Designing a nanobody against an MqsR family toxin

The target is a type II toxin-antitoxin system MqsR family toxin from Coriobacteriales, or possibly one domain of it: MGRERRRPTYSLATAKALAASGEISMNRRIRTFVKNRTDWVNASDFIRKLFEAADEAHFSKSMDLDIIPGTWADVYKIPFDGETWYVKFFIEGDAVRLNVLSANWDGYIH

The starting binder is a nanobody of 113 residues: QVQLVESGGGLVQPGRSLRLSCAASGYIADYIVMAWYRQAPGKQRELVASILDSGRTYYADSVKGRFTISRDNGKNTVYLQMNSLKPEDTAVYYCNVGFDDYWGQGTQVTVSS

Predicted starting complex, target first:
């Protein structure tokens, strides 16, 4: 059972700052998607630029994570590089690390 | 493709301990979250414990204080130490590399007098 909220759990400015500083962790599926479906060579650079393009108006929802109960993740749908990107992330600790759980074309089925 | 192989299950008496292992192909450090789930006959698969690549852990209320999840990136293995086992813990235990929908075949744990 996953709960949803209509307001962000995390500051987008904090997420952007973590991305810009390289404090990023991401799942292997994201690296594979970026490599196979885009012209980007470096997935970390891709994520940094994707978050640079993110705006508060792109916010979609916040959701409770089944695999990490009590932790909320924010979902944004970000126009970037000719596509709309579904991005799901959470911030660990007091602005220590940006954990990107999903980054793929909106509506893409893996 | 990640391959996951669970082991360490068995038949034990209540109050005893077991240690489950999950050997993964590929680097487990590439996954933000790894988890153990369990499924008893006729029930839905439920989260038992998860561990972030940072070392932060989460536990289901029913196992908190009794079970410990850990990961050893050098051995490419995730563990579940299960202490003070109860009949309610009887299930097939599965390892999962979070947010990829890939599962191993599981290992049976049976706790019975």
């Amino acid at each position: 059972m996953g709960r949803e909220r209509r307001r962000p759990t995390y500051s987008l400015a904090t997420a952007k700052a973590l991305a810009a500083s390289g404090e990023i962790s991401m799942n292997r599926r994201i690296r594979t998607f970026v490599k196979n479906r885009t012209d980007w060579v470096n997935a970390s650079d891709f994520i940094r630029k994707l978050f640079e393009a993110a705006d508060e108006a792109h916010f979609s929802k916040s959701m409770d994570l089944d695999i990490i109960p009590g932790t909320w993740a924010d979902v944004y749908k970000i126009p970037f590089d000719g596509e709309t990107w579904y991005v799901k992330f959470f911030i660990e600790g007091d602005a220590v690390r940006l954990n990107v759980l999903s980054a793929n074309w909106d509506g893409y089925i893996h | 493709q990640v391959q996951l192989v669970e082991s360490g299950g068995g038949l034990v008496q209540p109050g005893r301990s077991l240690r489950l292992s999950c050997a993964a192909s590929g680097y487990i450090a590439d996954y933000i979250v790894m988890a153990w789930y369990r499924q008893a006959p006729g029930k839905q698969r439920e989260l038992v414990a998860s561990i972030l690549d940072s070392g932060r852990t989460y536990y289901a209320d029913s196992v908190k204080g009794r079970f410990t999840i850990s990961r050893d990136n050098g051995k490419n293995t995730v563990y579940l130490q299960m202490n003070s086992l109860k009949p309610e813990d009887t299930a097939v235990y599965y390892c999962n590399v979070g947010f990829d929908d890939y599962w191993g075949q599981g290992t049976q744990v049976t706790v019975s007098s």

Residues are numbered sequentially along each chain, not by an antibody scheme. All structures and changes in binding described here come from computation, not experiment.

The site on the target includes a strand surface (Ser25, Met26, Phe90, Glu92, Arg97, Asn99 and Leu101), a loop carrying Leu65, Ile67, Ile68, Pro69 and Thr71, and the helical residues Arg28 and Arg29, which follow Asn27. The nanobody starts with CDR1 against Arg28, the strands and the loop, CDR2 spanning the loop and the area around Glu92, and CDR3 reaching Arg29, Ile67 and Leu101. Each variant is made from the running best, initially the starting design, and compared with it.

What happens with V33A/F99W, in CDR1 and CDR3?

The pair is predicted to be neutral, and the starting design stays. Binder Val33 packs against target Ile67 and Ile68, while the smaller alanine reaches only Ile67. Tryptophan keeps the contacts of binder Phe99, with target Arg29, Ile67 and Leu101, and adds Leu65. The loss and the gain may offset each other, or both may be minor.

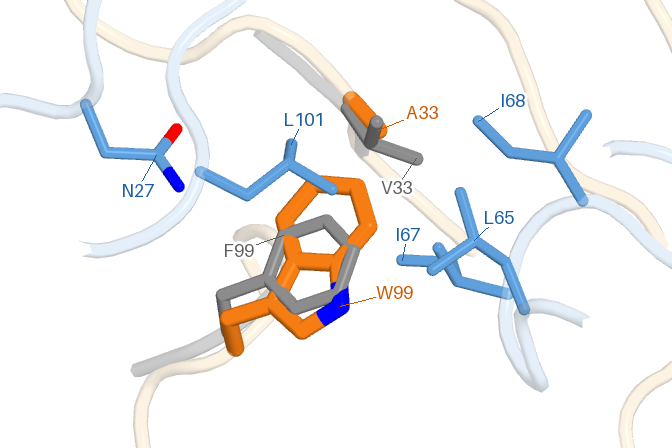
F99W and V33A, with old side chains in gray, new ones in orange, and target residues including Leu65, Ile67, Ile68 and Leu101 in blue. The close-ups each come from a single predicted structure, whose polar contacts are dashed; the discussion ignores those that don't recur across predictions.

How does Y31F/Y102F fare?

This variant outperforms the start in silico and becomes the running best. Each mutation removes a hydroxyl from a binder ring. Position 31 in CDR1 lies against target Arg28 before and after, and position 102 in CDR3 has no lasting contact either way. Elsewhere, binder Arg56 replaces Tyr58 as the hydrogen-bond partner of target Thr71, and binder Phe99 trades its backbone bond to target Arg29 for packing against Asn27 and Arg29. These shifts do not clearly explain the gain, and neither mutation can be credited alone.

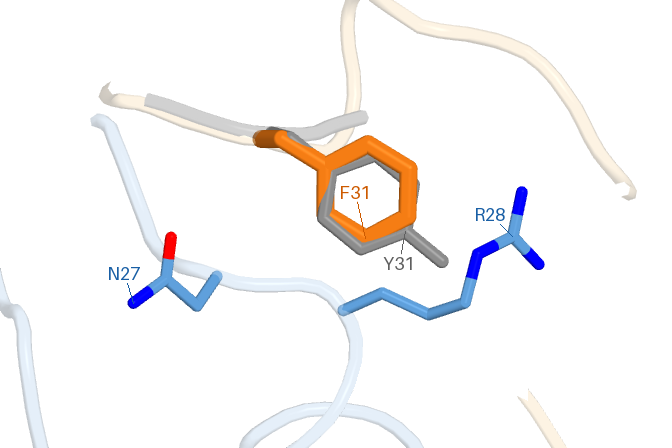
Y31F beside target Asn27 and Arg28.

What about I32L/S54D, in CDR1 and CDR2?

It is expected to reduce affinity. Binder Ile32 packs against target Ser25, Met26, Asn27, Phe90, Asn99 and Leu101. Leucine keeps the backbone hydrogen bond to Asn27 but no longer packs against that residue, Met26 or Leu101. Binder Ser54 hydrogen-bonds to target Glu92, whereas aspartate puts a like charge beside it while forming a salt bridge with Arg97. Poorer fit, repulsion or both could be responsible.

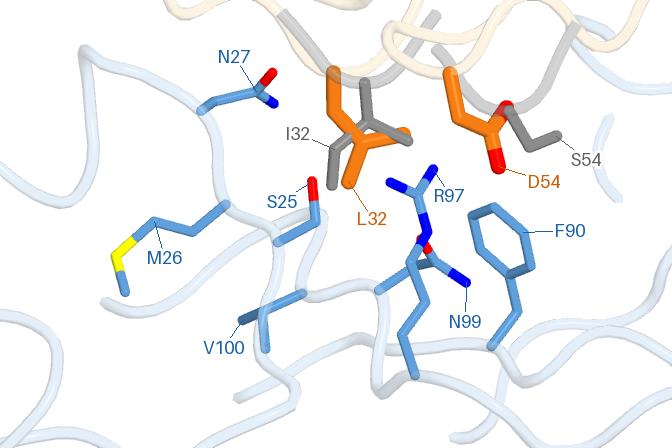
I32L and S54D with target Ser25, Met26, Asn27, Phe90 and Arg97.

How does I32G/V33L in CDR1 compare?

It underperforms badly in silico. With no side chain, binder Gly32 only grazes target Asn27 and gives up the isoleucine's other contacts. Binder Leu33 meets target Ile67 and Ile68 just as valine does, so the vacated space at position 32 is the likelier cause.

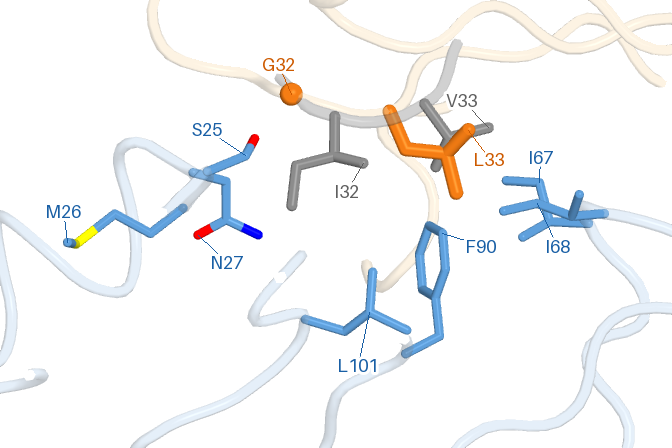
I32G and V33L with target Met26, Asn27, Ile67, Ile68, Phe90 and Leu101.

What does G98V do in CDR3?

The mutation is predicted to be deleterious. Valine packs against target Ile67, which binder Gly98 hardly reaches, but its neighbors rearrange. Binder Phe99 moves from target Asn27 and Arg29 to Ile67 and Leu101, and binder Asp101 loses a salt bridge with target Arg29. Glycine may allow a loop shape that a branched residue resists.

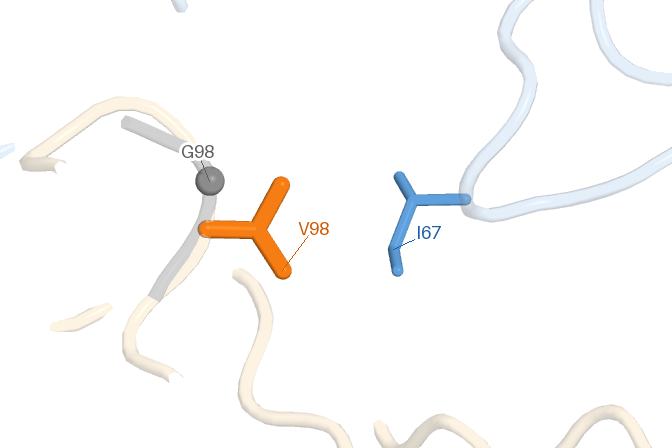
G98V next to target Ile67.

What follows from I32F alone?

Affinity is expected to fall. The ring still contacts target Ser25, Phe90, Asn99 and Leu101, but it loses the isoleucine's packing with Met26 and Asn27 and the backbone hydrogen bond to Asn27. Both side chains are hydrophobic, so shape seems to matter here.

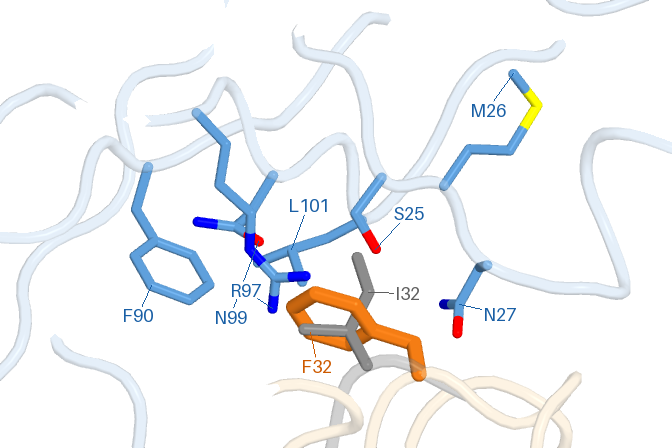
I32F with target Ser25, Met26, Asn27, Phe90, Asn99 and Leu101.

And F31K/I32V, both in CDR1?

This pair is predicted to be highly damaging. Binder Phe31 rests against target Arg28, while lysine, which shares the arginine's positive charge, finds no stable partner. Binder Val32, one carbon shorter than isoleucine, retains packing only with target Met26 and Asn27. Both positions lose contact, and their shares of the penalty cannot be separated.

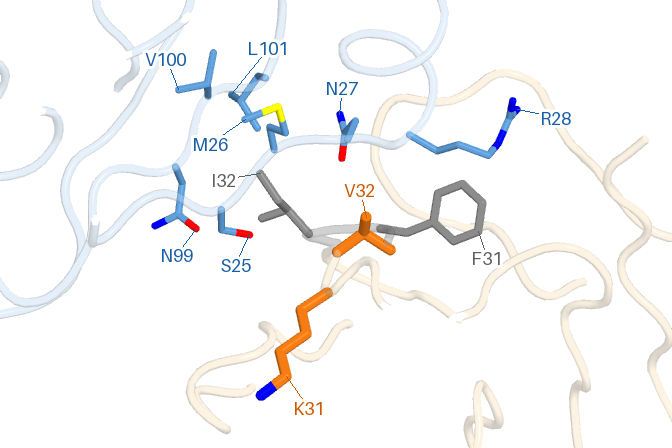
I32V and F31K with target Met26, Asn27, Arg28, Asn99 and Leu101.

What is the effect of L52K in CDR2?

A large drop in affinity is expected. Binder Leu52 sits against target Ile68 and Phe90, and with lysine the complex has no reliably modelled arrangement, so no new contacts can be described. A plausible reason is the cost of placing a charge against these hydrophobic residues, even with the acidic Glu92 nearby.

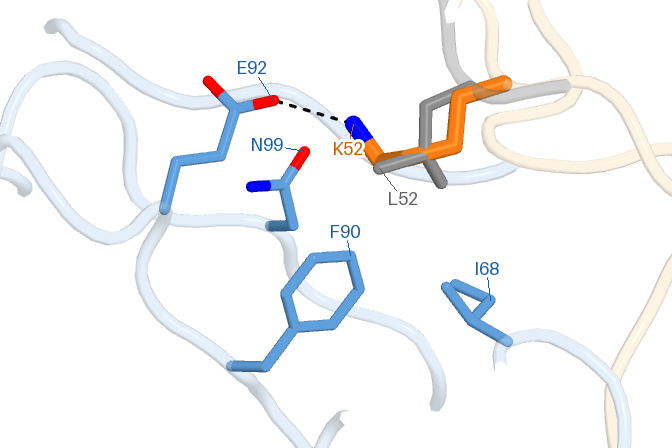
L52K with target Ile68, Phe90, Glu92 and Asn99.

Where does I32H/F99Y land?

It underperforms the running best by a wide margin in silico. Binder His32 covers much of the isoleucine's site and hydrogen-bonds to target Asn27 and Asn99, but misses Leu101. Binder Tyr99 exchanges the phenylalanine's packing on target Asn27 and Arg29 for Ile67, Leu101 and a backbone bond to Arg29. The new hydrogen bonds may not repay the burial of a polar ring at position 32, though the tyrosine could also contribute.

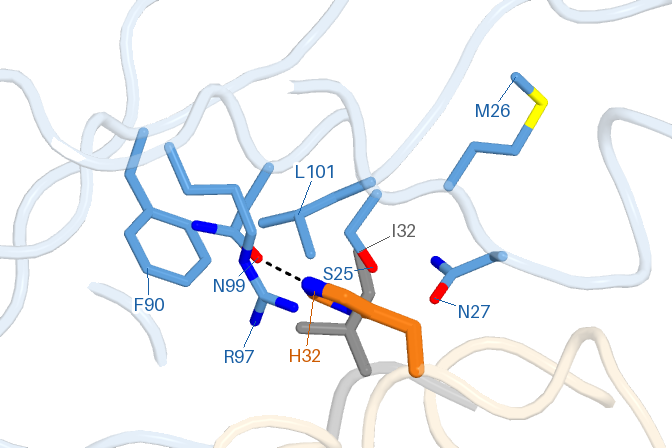
I32H with target Ser25, Met26, Asn27, Phe90, Asn99 and Leu101.

What comes of R56N/F99L, in CDR2 and CDR3?

The mutations are predicted to be tolerated, with no clear gain, so the running best is unchanged. Binder Arg56 hydrogen-bonds to target Thr71, and asparagine bonds to Glu92 instead. Binder Leu99 only brushes target Arg29, where phenylalanine packs against both Asn27 and Arg29. Both positions appear to have some latitude, unless the effects cancel.

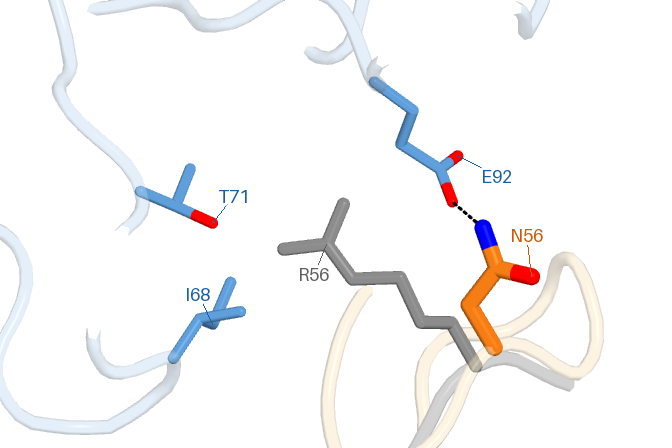
R56N with target Ile68, Thr71 and Glu92.

How does D53N in CDR2 turn out?

It is predicted to be beneficial and is carried forward. Binder Asp53 has a hydrogen bond to target Ser25 and a salt bridge with Arg97, but also lies near the negative Glu92. Neutral asparagine makes only faint contact with these residues and target Asn99. Removing the repulsion, and the cost of stripping water from a charge, may be worth more than the lost bonds. The fit also shifts: binder Phe99 moves onto target Leu65, Ile67 and Leu101, and binder Ile32 loses its backbone bond to target Asn27.

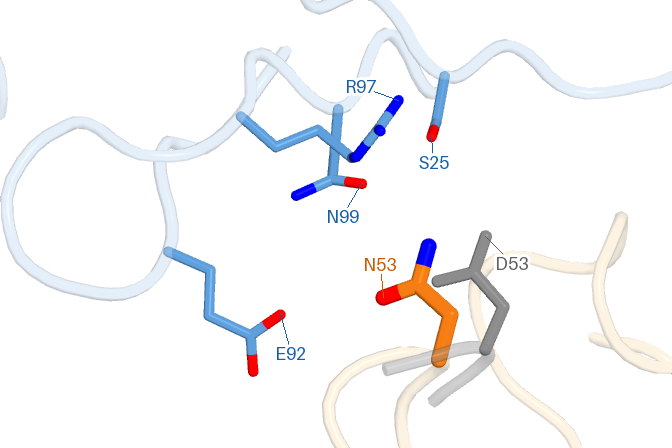
D53N with target Ser25, Glu92, Arg97 and Asn99.

What about S50G in CDR2?

This variant underperforms the new running best in silico. Binder Ser50 packs against target Ile67 and hydrogen-bonds to its backbone, and glycine does neither. Binder Val33, Ala35 and Leu47 also lose Ile67, although Tyr58 picks it up. The small hydroxyl side chain probably helps seat the target loop.

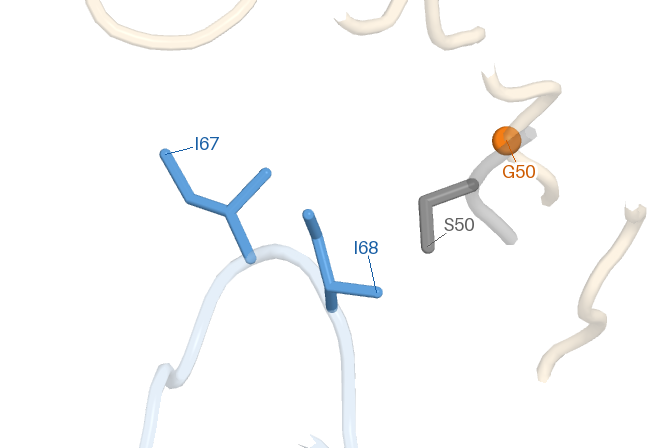
S50G beside target Ile67 and Ile68.

What happens with I32F/Y58S, in CDR1 and CDR2?

The combination is predicted to be strongly deleterious. Binder Phe32 now keeps the isoleucine's partners and adds target Asn27 and Val100, but binder Leu52 loses target Phe90. Binder Ser58 scarcely reaches target Pro69, against which the tyrosine packs. Since I32F alone cost less in an earlier background, losing the ring at position 58 may add to the damage.

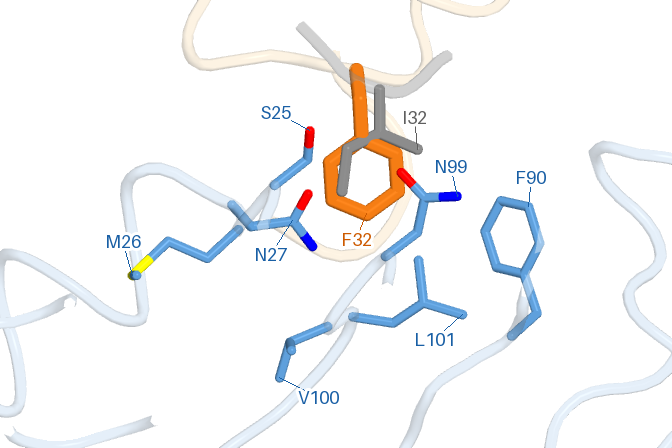
I32F with target Met26, Asn27, Phe90, Asn99, Val100 and Leu101.

How does V33D/L52R, in CDR1 and CDR2, perform?

It is expected to reduce affinity sharply, and no dependable binding arrangement emerges. Binder Val33 normally contacts target Ile67, and binder Leu52 contacts target Ile68, Phe90 and Glu92. Both mutations put a charge on a largely hydrophobic surface. That explanation fits L52K too, though the aspartate's own role is not isolated.

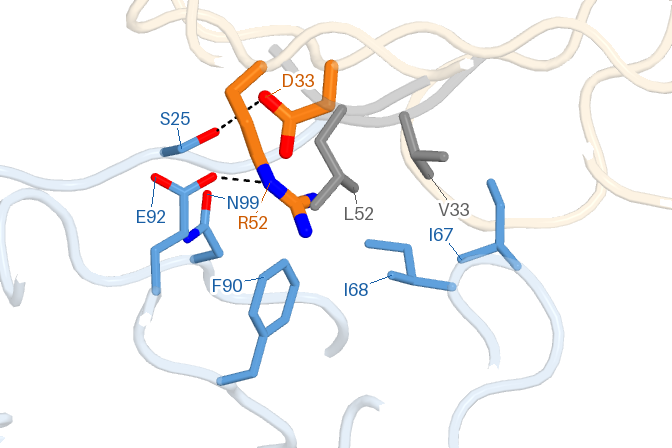
L52R and V33D with target Ile67, Ile68, Phe90 and Glu92.

What does D100S/D101W do in CDR3?

It is predicted to be damaging. In the running best, binder Asp100 packs against target Asn27 and Arg28 and hydrogen-bonds to the backbone of Arg28 and Arg29, while binder Asp101 has slight contact with Arg29. Neither replacement holds a contact, although binder Asp30 gains some with target Arg28. Losing Asp100's bonds, along with negative charge near the arginines, is a likely explanation.

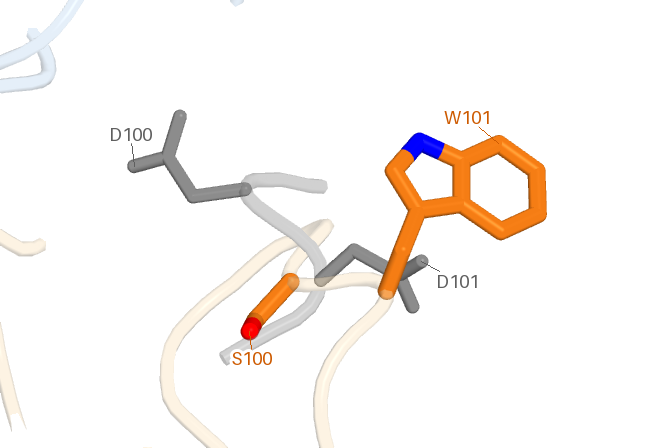
D100S and D101W, with the old binder laid onto the new pose and no target residue close enough to be drawn.

And S50F/Y58K, both in CDR2?

In silico, this variant underperforms severely. Binder Phe50 packs against target Ile68 but gives up the serine's contact and hydrogen bond with Ile67, and binder Val33, Ala35 and Leu47 lose Ile67 as well. Binder Lys58 keeps little of the tyrosine's contact with target Pro69. The bulky ring may displace the target loop just as its support at position 58 weakens.

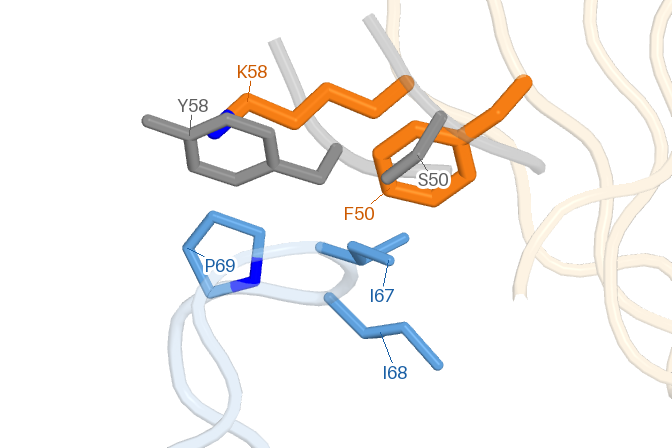
S50F and Y58K with target Ile67, Ile68 and Pro69.

What results from D100G/F102Y in CDR3?

A large loss of affinity is predicted. Binder Gly100 keeps none of the aspartate's contacts with target Asn27, Arg28 and Arg29. Binder Phe102, which by now packs against target Arg28, becomes a tyrosine that hardly meets it. Binder Asp101 gains a salt bridge with target Arg29, apparently too little to compensate. This again suggests a role for Asp100, although it is never changed alone.

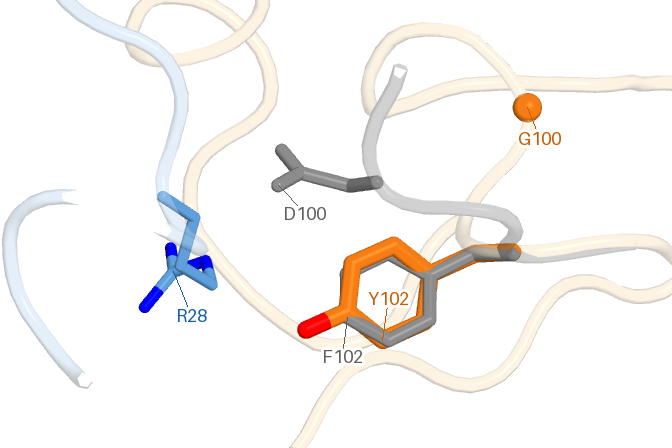
D100G and F102Y near target Arg28, with the old binder laid onto the new pose.

How does Y58K fare by itself?

It is predicted to be deleterious, though less so than with S50F. Binder Lys58 packs against target Pro69 and even hydrogen-bonds to its backbone, so lost contacts do not explain the result. A flat, rigid ring may simply suit proline better than a flexible, charged chain.

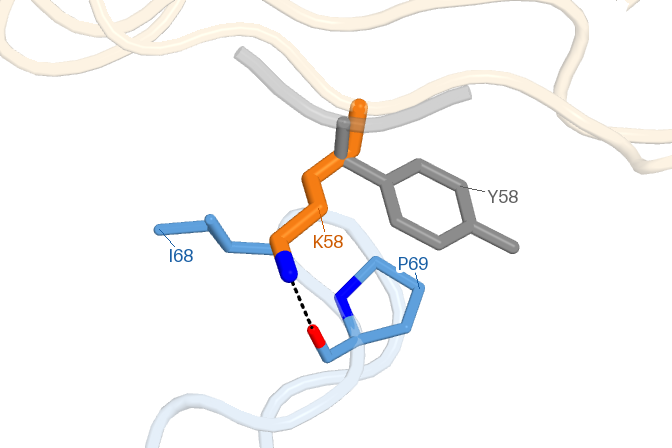
Y58K beside target Ile68 and Pro69.

What about L52I/T57S in CDR2?

The pair is predicted to be advantageous and becomes the running best. Binder Ile52 contacts target Ile68, Phe90 and Glu92 as leucine does, and position 57 has no persistent contact as threonine or serine. The contacts leave the gain unexplained. A closer fit or a better-shaped CDR2 is possible, but neither mutation is tested alone.

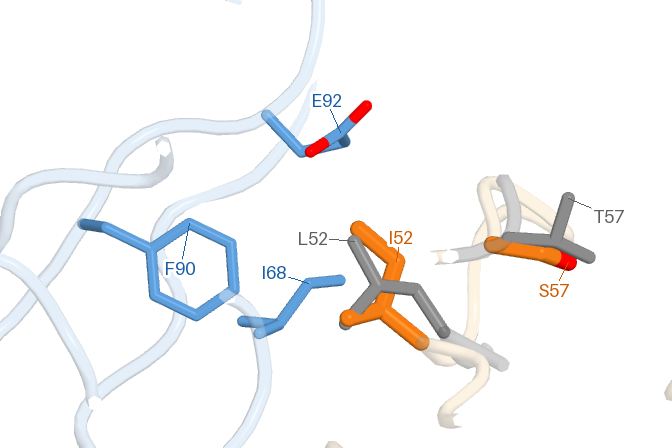
L52I and T57S with target Ile68, Phe90 and Glu92.

Which design is best overall?

The last variant, carrying Y31F/L52I/D53N/T57S/Y102F, far outperforms the start in silico and has a confidently modelled interface. Its sequence is: QVQLVESGGGLVQPGRSLRLSCAASGYIADFIVMAWYRQAPGKQRELVASIINSGRSYYADSVKGRFTISRDNGKNTVYLQMNSLKPEDTAVYYCNVGFDDFWGQGTQVTVSS

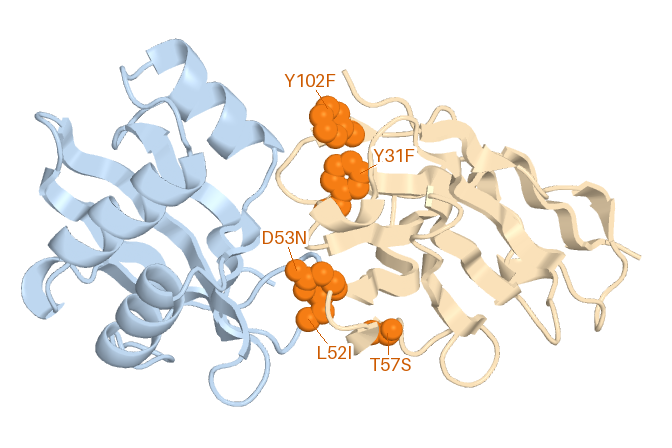
The whole final complex, with the target in pale blue, the binder in pale orange and the side chains that differ from the start as orange spheres.

What does this target want from a binder?

The predictions favor shape-matched hydrophobic residues at the center. Isoleucine at binder position 32 covers target Met26, Phe90 and Leu101, and every variant replacing it underperforms in silico. Position 52 suits isoleucine or leucine against target Ile68 and Phe90. Around the target's Ile67 and Pro69, the models favor the small, hydrogen-bonding Ser50 and aromatic Tyr58, supported by binder Val33, Ala35 and Leu47.

Near target Glu92, neutral polar residues are favored at binder positions 53 and 54. In the final model, binder Asn53 bonds to target Asn99, Ser54 bonds to Glu92, and Arg56 forms a salt bridge with Glu92. In CDR3, the predictions favor Gly98 and Asp100, the latter bonding to the backbone of target Arg28 and Arg29. The phenylalanines at binder positions 31 and 102 are favored as a pair, while positions 56 and 99 seem more forgiving.

The predictions argue against positive charge at binder position 52, acidic residues beside target Glu92, removing or greatly enlarging the side chain at position 50, and trading a well-fitted hydrophobic residue for extra hydrogen bonds.